Student: A tryptophan on the target, a STAS domain-containing protein from Acidobacteriaceae, sits between the heavy and light chains of this antibody Fv. Here are the sequences.

Target: MLRITVDENPETVVIKLEGRVAGPWAVELGRLWEEKAPVVAKKKLAIDLRETTFADAGGMRVLKTIYSQTGAALLTGTPWTEYLAEEVARKNEQQTELEG

Starting antibody: VH: EVQLAESGGGLVQPGGSLRLSCAASGFTFSDHSMHWVRQVTGNGLEWVSTISRSGSPYYSDSVKGRFTVSRENAKNALFLQINGLRAGDTAVYYCARMPISGRYGRDLWGRGTLVTVSS VL: DIQMTQSPSSLSASLGDRVTITCRASQTINISLNWYQQKPGKAPKLLIYGLMNLAIGVPSRFSGSGSGTDFTLTISSLQPEDFATYYCQQVDPEMIYTFGQGTRLEIK

Computed backbone of the complex, before any changes:
């Protein structure tokens, strides 16, 4: 389950994520981003991960896309959410680093 | 080949110290969080420590204050300094790359290195 | 800290059987529960991460489920290569990991 909250102010946008960015909820975040990206390009963006518990492959892909396009601030509150933010900000691995 | 190889185990007296090493090859070491997991012969797995790709360390309560995890990305190496050793620290110590949230590669484990604490 | 208790401690089953292994947490798990397989003399191998996601190369006969404090690993039709010890593992917001004590699965 994921709750997505978008708080838009004249100068800033905050996307708050509560729960698991996984499965259909990762898809929903991606669709929301497609809708919001033009507006956000003119403002500062933050992604609030403080209530985010998990991201699967698709969820991480969406988060990385948003981060790479915007340089969004990533808000954290625990070692786990710091770990998630670090993974979001990590540059992609080379495609040849897979099965071992 | 993609591999992890632990070394530095051995026989040590209570209160002694060892430095465990893990050599990584075949993948971009600096892109991964790395872990130490130990296993007493015939028993279950026990997590020991994690170090993030940025160098943030995390420890189990059983080793906090006595063990120090570190990494040298230029050398593709992970380390565990283990001090104040006790009988309960006797185990095979594994170095591991474990997929966490959002990672899709295979987990990777070494063969382990044996630490034996005896008096 | 969160304690993880697996049941049964050991289990005998026949090929083709549906096998269920449970893992109970002392507190609600909010982040992730993973499952590992370990064969004698070998290092562990990830089967399931983030509650129900199959790791790369893991057969679809494996599945994970559960919520709150109760979690299950299911093997829908037991195969010879499934003879192993299975561990659940959780991680908490402070990045503390805990493994269950393990369940040894033997072929009858």
């Amino acid at each position: 389950m994921l709750r997505i909250t978008v708080d838009e102010n004249p100068e800033t946008v905050v996307i708050k994520l509560e729960g698991r960015v996984a499965g259909p909820w990762a898809v929903e975040l991606g669709r929301l981003w497609e809708e919001k990206a033009p507006v956000v390009a003119k403002k500062k963006l933050a992604i609030d991960l403080r209530e985010t518990t998990f991201a699967d492959a698709g969820g991480m892909r969406v988060l990385k896309t948003i981060y790479s396009q915007t340089g969004a601030a990533l808000l954290t509150g625990t070692p786990w959410t710091e770990y998630l933010a670090e993974e979001v900000a990590r540059k992609n691995e080379q495609q040849t680093e897979l099965e071992g | 080949e993609v591999q992890l190889a632990e070394s530095g185990g051995g026989l040590v007296q209570p209160g002694g110290s060892l430095r465990l090493s893990c050599a990584a090859s075949g993948f971009t070491f600096s892109d991964h969080s790395m872990h130490w997991v130990r296993q007493v012969t015939g028993n279950g797995l026990e997590w020991v420590s994690t170090i993030s790709r940025s160098g943030s360390p995390y420890y189990s309560d059983s080793v906090k204050g006595r063990f120090t995890v570190s990494r040298e990305n230029a050398k593709n190496a992970l380390f565990l300094q283990i001090n104040g050793l006790r009988a309960g620290d006797t185990a095979v110590y594994y170095c591991a790359r474990m997929p966490i949230s959002g990672r899709y590669g295979r987990d990777l484990w070494g063969r382990g290195t044996l630490v034996t604490v005896s008096s | 800290d969160i304690q993880m208790t697996q049941s049964p401690s050991s289990l005998s089953a026949s090929l083709g059987d549906r096998v269920t292994i449970t893992c109970r947490a002392s507190q609600t798990i909010n982040i992730s529960l993973n499952w590992y397989q370990q064969k004698p003399g070998k290092a562990p191998k990830l089967l399931i991460y983030g509650l129900m996601n199959l790791a790369i190369g893991v057969p679809s006969r494996f599945s994970g489920s559960g919520s709150g404090t109760d979690f299950t690993l299911t093997i829908s039709s037991l195969q010879p290569e499934d003879f192993a010890t299975y561990y659940c593992q959780q991680v908490d917001p402070e990045m503390i990991y805990t493994f269950g004590q393990g369940t040894r699965l033997e072929i009858k």

How should I read the designs?

Tutor: That tryptophan is Trp80. Antibody residues carry H: or L:, target residues have no prefix, and numbering is sequential along each chain. All structures and binding effects are computed, based on how a prediction model judges the interface, and none is measured.

Student: Is the predicted effect of L:I31D with L:P93Q on affinity positive, negative, or null?

Tutor: Positive. In CDR-L1, L:Ile31 lies against Trp80 and hydrogen-bonds to Arg20 through its backbone. Aspartate instead forms a salt bridge with Arg20, hydrogen-bonds to Thr53 and touches Phe54. In CDR-L3, L:Gln93 keeps proline's backbone bond to Trp80 and adds a hydrogen bond to Thr78. Both plausibly help by giving polar groups a partner, and this becomes the baseline.

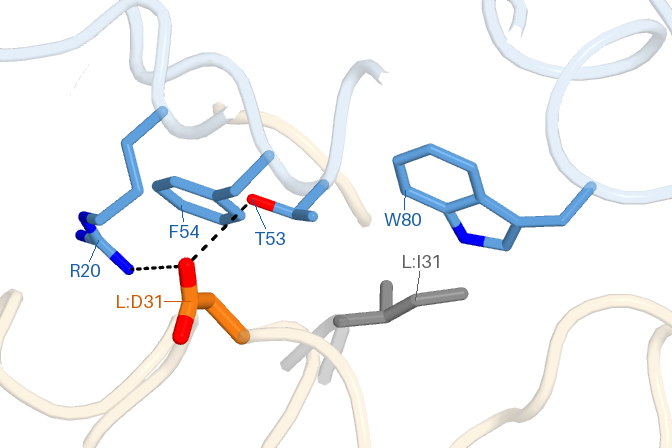
L:I31D near Arg20, Thr53, Phe54 and Trp80, with the old side chain gray, the new one orange and target residues blue. These views use one predicted model apiece and draw its polar contacts as dashes; a bond that most other predictions lack is treated as absent in the text.

Student: Do L:D31E and L:D92G compromise predicted recognition?

Tutor: Yes, severely, and no reliable pose emerges. Glutamate keeps the charge but may be too long to engage Arg20 and Thr53 together. L:Asp92 only grazes Trp80, though glycine there could loosen CDR-L3.

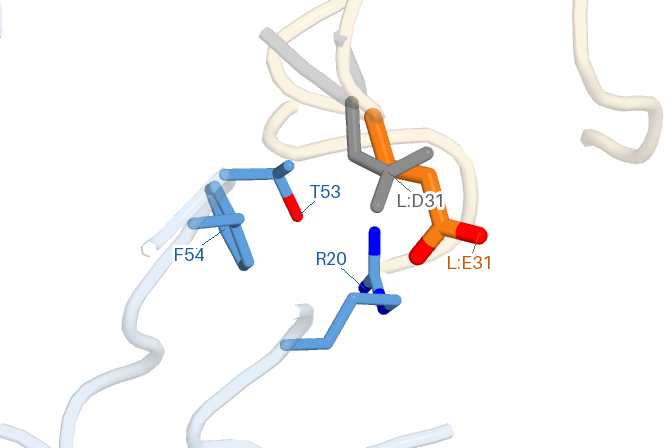
L:D31E laid onto the baseline pose, beside Arg20, Thr53 and Phe54.

Student: Is modelled binding preserved, improved, or reduced following H:I100R and L:N30D?

Tutor: Greatly reduced, with no dependable placement. In the baseline, H:Ile100 of CDR-H3 rests on Tyr83 and L:Asn30 on Thr53. A long, charged arginine may suit isoleucine's hydrophobic contact poorly, but the aspartate could contribute too.

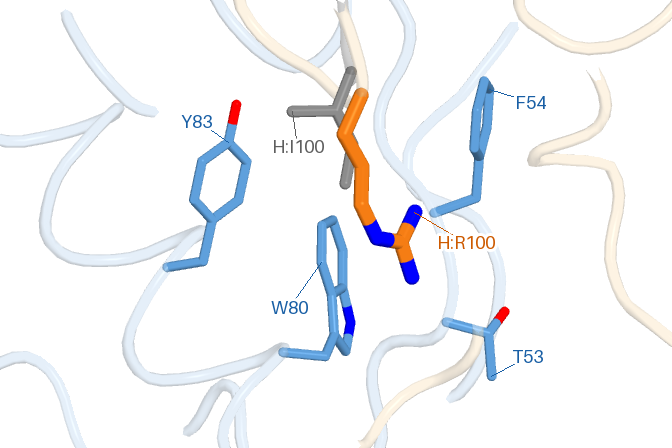
H:I100R with Thr53, Phe54, Trp80 and Tyr83.

Student: How do the predictions classify L:N30W with L:E94F?

Tutor: Strongly affinity-reducing, and the pose is uncertain. Large aromatics replace polar residues lying against Thr53 and Pro79, respectively, and either might crowd the interface.

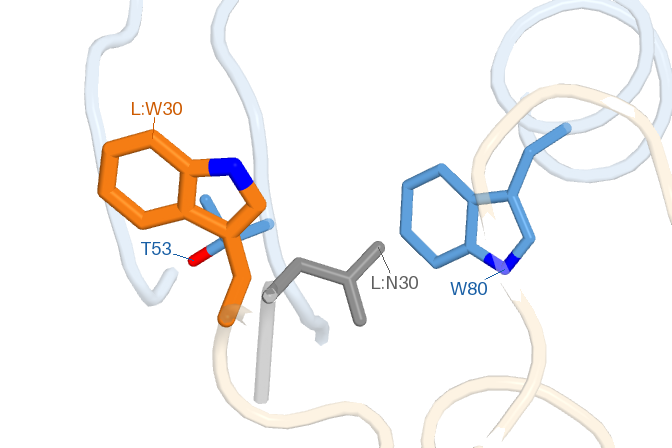
L:N30W overlaid on the baseline pose, near Thr53 and Trp80.

Student: What is the expected effect of H:S52V and H:R53A on affinity?

Tutor: Positive. In CDR-H2, H:Ser52 has no stable contact, whereas valine packs against Tyr83. H:Arg53 forms salt bridges with Glu86 and Glu87 but also presses against the like-charged Arg90. Alanine gives up the bridges and the repulsion, and H:Ser54 gains a hydrogen bond to Glu86. That trade, the new packing or both may explain the gain. This is the new baseline.

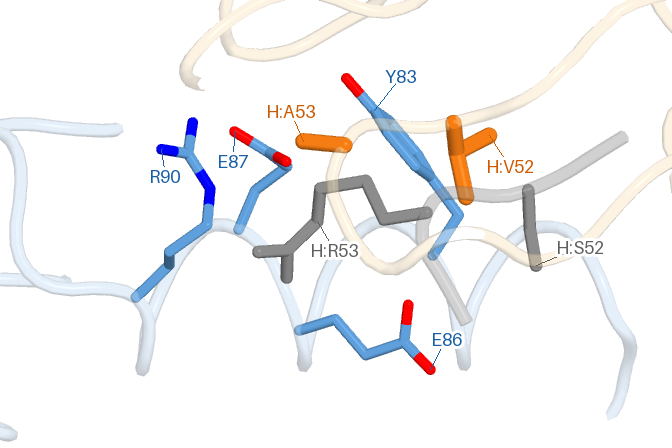
H:R53A and H:S52V beside Tyr83, Glu86, Glu87 and Arg90.

Student: Do H:S101G and H:Y104T compromise recognition in the model?

Tutor: No, it is about unaffected. Glycine loses H:Ser101's hydrogen bonds to Tyr83 and the Ala55 backbone, while position H:104 exchanges Phe54 and Asp56 for Glu99. A new salt bridge from H:Arg103 to Glu87 may compensate. The baseline stays.

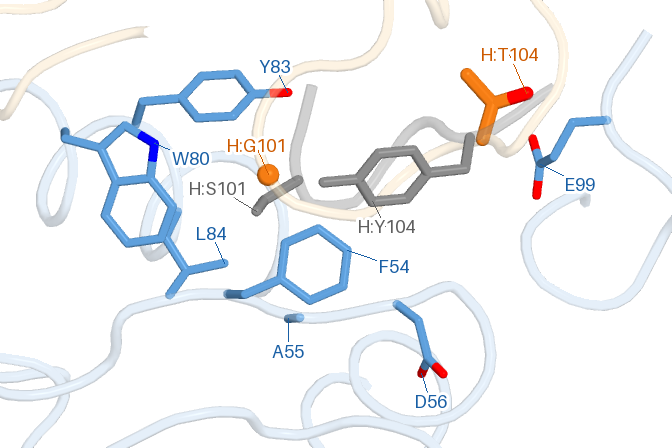
H:Y104T and H:S101G with Phe54, Ala55, Asp56, Tyr83 and Glu99.

Student: Is predicted binding preserved, improved, or reduced after H:V52Y and L:Q93M?

Tutor: Sharply reduced, without a trustworthy pose. Tyrosine may be too large for valine's place against Tyr83, and methionine cannot reproduce glutamine's side-chain hydrogen bond to Thr78. Their effects cannot be separated.

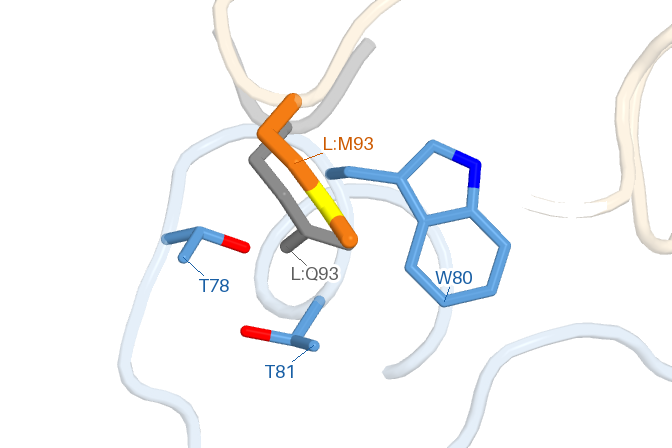
L:Q93M near Thr78, Trp80 and Thr81.

Student: Is H:R103S with L:G50A expected to be affinity-enhancing, affinity-reducing, or neutral?

Tutor: Roughly neutral, so neither is kept. H:Arg103 lies against Glu87, while serine merely brushes Ala57, suggesting that the arginine is dispensable. In CDR-L2, alanine trades L:Gly50's backbone bond to Arg20 for contact with Phe54, which L:Tyr49 loses.

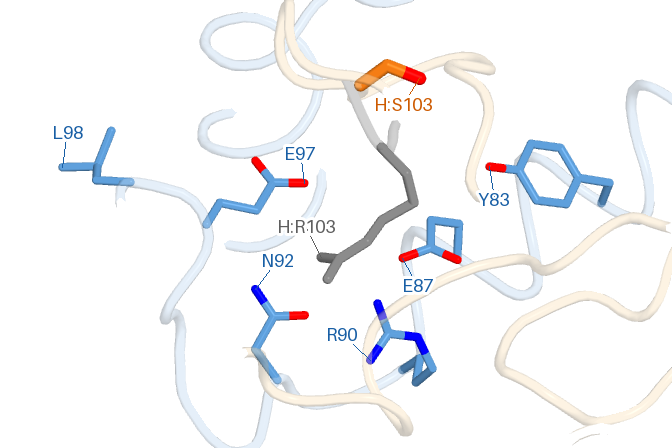
H:R103S with Tyr83, Glu87, Arg90 and Glu97.

Student: What is the computed effect of H:S101N and L:L51F on affinity?

Tutor: Essentially null. Asparagine loses serine's hydrogen bonds, while phenylalanine packs against Arg20, which leucine hardly reaches. H:Arg103 gains a salt bridge to Glu87 but nears the like-charged Lys64. Gains and losses may cancel, and the baseline stands.

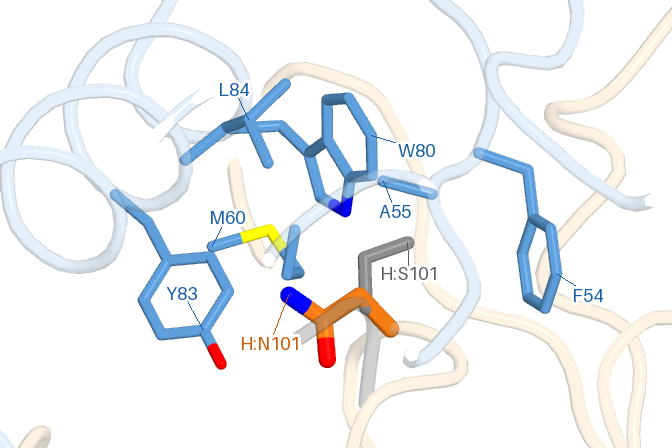
H:S101N among Phe54, Ala55, Met60, Tyr83 and Leu84.

Student: Do H:S54Y and L:N30V compromise predicted recognition?

Tutor: Yes, it is compromised. Tyrosine replaces the hydrogen bond to Glu86 with packing against Glu86 and Tyr83. Valine keeps the Thr53 contact and adds Trp80. The extra packing may not repay the lost polar bond.

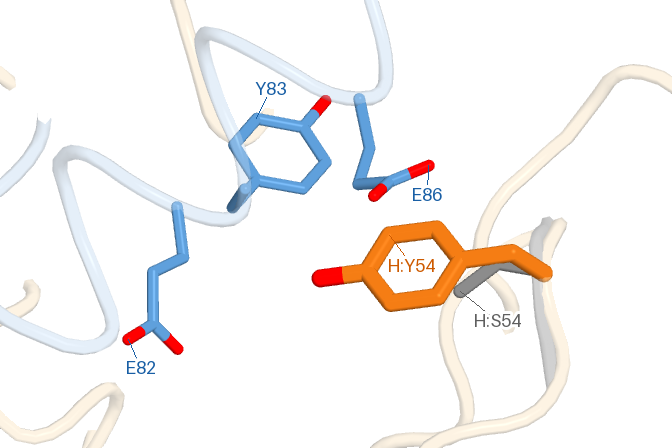
H:S54Y beside Glu82, Tyr83 and Glu86.

Student: How does modelled binding fare following H:R103G and L:S32N?

Tutor: It improves. Glycine gives up arginine's contact with Glu87 and forms a backbone-to-backbone hydrogen bond with Ala57, perhaps because CDR-H3 can settle closer. L:Ser32 only skims the target, whereas asparagine bonds to the Thr53 backbone and packs against Trp80, though L:Val91 loses its contact with that ring. Both changes enter the baseline, with the credit undivided.

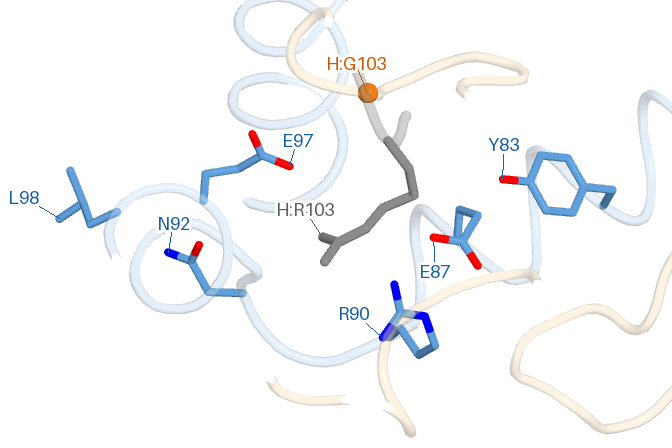
H:R103G with Tyr83, Glu87, Arg90 and Glu97.

Student: How would the predictions class H:S54R with L:N30D?

Tutor: Affinity-reducing. Despite its opposite charge, arginine only leans on Glu86, losing serine's hydrogen bond. L:Asp30 still touches Thr53, but L:Asn32 loses its bond to that residue's backbone.

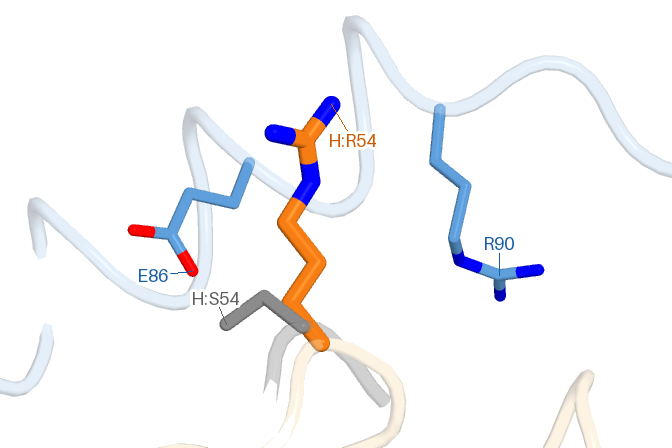
H:S54R near Glu86 and Arg90.

Student: Is the predicted effect of L:N30D with L:E94N positive, negative, or null?

Tutor: Negative. L:Asn94 scarcely reaches Pro79, where glutamate packs. With L:Asp30, L:Asn32 again loses its bond to Thr53, and L:Asp31 packs there no longer. Both losses also occur in the previous design, so adjacent aspartates may unsettle CDR-L1.

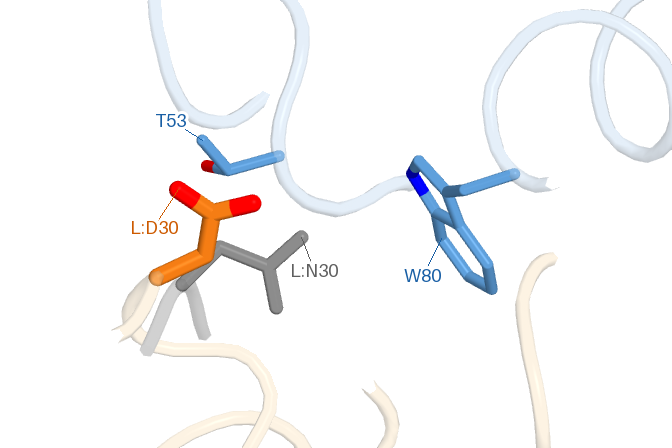
L:N30D beside Thr53 and Trp80.

Student: Do H:S101D and L:E94Y compromise recognition in the model?

Tutor: Yes, badly, and the pose shifts. Aspartate bonds to Tyr83 instead of the Ala55 backbone. Tyrosine still meets Pro79, but L:Gln93 loses its bond to Thr78 and H:Tyr104 leaves Ala57. Other changes at H:101 are tolerated, so the new charge or the bulk at L:94 may be responsible.

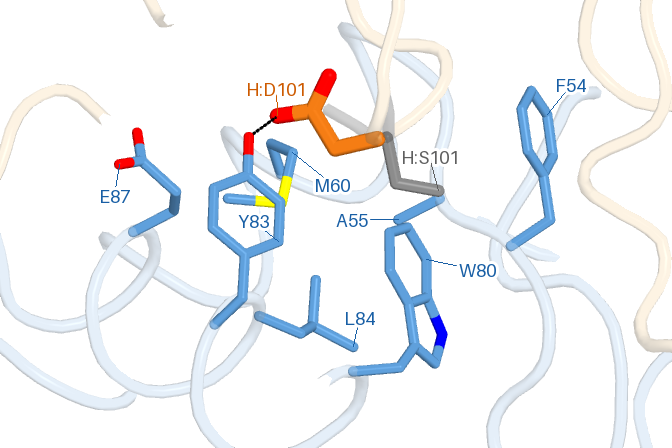
H:S101D among Ala55, Met60, Trp80, Tyr83 and Glu87.

Student: Is predicted binding preserved, improved, or reduced following H:D31Q and H:G102I?

Tutor: Reduced. In CDR-H1, glutamine forfeits H:Asp31's salt bridge and backbone bond to Arg90. Isoleucine reaches Met60, Tyr83, Leu84 and Glu87, but H:Gly102's backbone bond to Ala55 goes, as does H:Ser101's. H:Gly103 bonds to Ala55 instead, suggesting that the loop slips to accommodate the side chain.

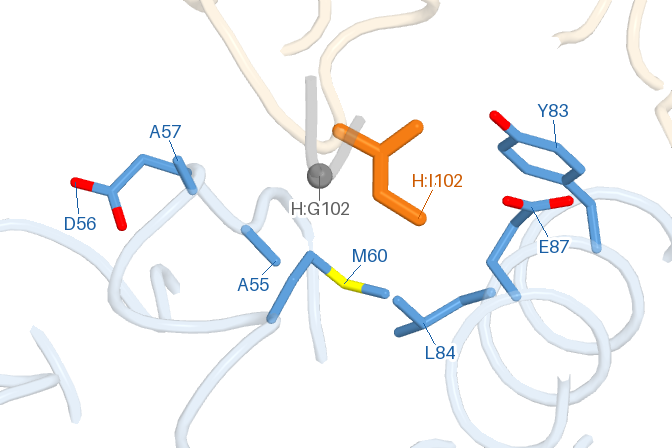
H:G102I with Ala55, Met60, Tyr83, Leu84 and Glu87.

Student: Which predicted affinity class fits H:Y58P with L:L51Y?

Tutor: Strongly affinity-reducing. Neither residue at H:58 holds a stable contact, and L:Tyr51 packs against Arg20 much as the tolerated phenylalanine does, so the direct contacts explain little. However, H:Asp31 and H:Ala53 both lose Arg90, possibly because proline distorts CDR-H2.

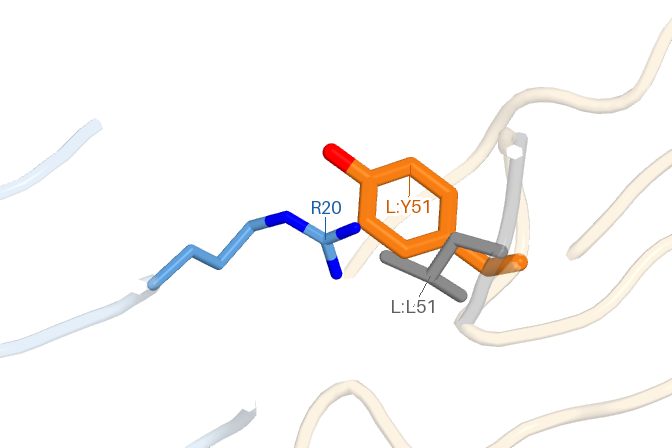
L:L51Y beside Arg20.

Student: What is the expected effect of H:T28Y and L:E94Y on affinity?

Tutor: Strongly negative, with no credible pose. In the baseline, H:Thr28 bonds to Glu99 through its backbone and L:Glu94 rests on Pro79. Every design with an aromatic at L:94 fares far worse, which casts suspicion on that position, though each carries another change.

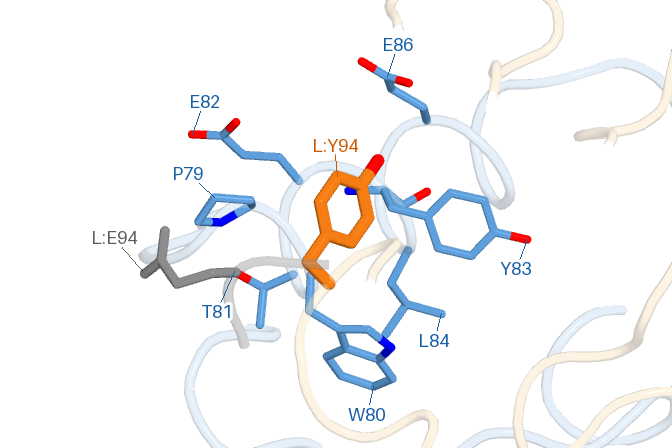
L:E94Y laid onto the baseline pose, near Pro79, Trp80 and Tyr83.

Student: Which design is best overall?

Tutor: The one combining L:I31D, L:P93Q, H:S52V, H:R53A, H:R103G and L:S32N. It is predicted to bind far better than the start, with a confidently modelled interface.

Its sequence: VH: EVQLAESGGGLVQPGGSLRLSCAASGFTFSDHSMHWVRQVTGNGLEWVSTIVASGSPYYSDSVKGRFTVSRENAKNALFLQINGLRAGDTAVYYCARMPISGGYGRDLWGRGTLVTVSS VL: DIQMTQSPSSLSASLGDRVTITCRASQTINDNLNWYQQKPGKAPKLLIYGLMNLAIGVPSRFSGSGSGTDFTLTISSLQPEDFATYYCQQVDQEMIYTFGQGTRLEIK

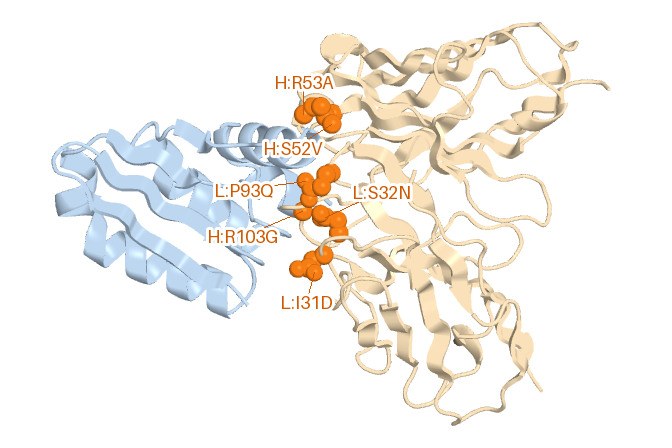
The whole final complex, with the target pale blue, the antibody pale orange and side chains that differ from the start as orange spheres.

Student: What does this target want from a binder?

Tutor: The predictions favor moderately sized side chains around Pro79, Trp80 and Tyr83. H:Val52 and H:Ile100 supply hydrophobic packing on Tyr83, L:Glu94 lies against Pro79, and L:Met95 touches all three.

Around that core, they favor well-matched polar groups: aspartates at L:31 and H:31 for Arg20 and Arg90, L:Asn32 for the Thr53 backbone, L:Gln93 for Thr78 and H:Ser54 for Glu86. Small residues suit H:53 beside Arg90, and glycines at H:102 and H:103 let CDR-H3 pair with the backbone of Ala55 and Ala57.

Since the changes come in pairs, the warnings are tentative. The predictions disfavor aromatics at L:94 or H:52, bulk at H:54 or H:102, arginine at H:100, proline at H:58, aspartate or tryptophan at L:30, and lengthening L:Asp31. Above all, avoid buying extra packing at the cost of established hydrogen bonds.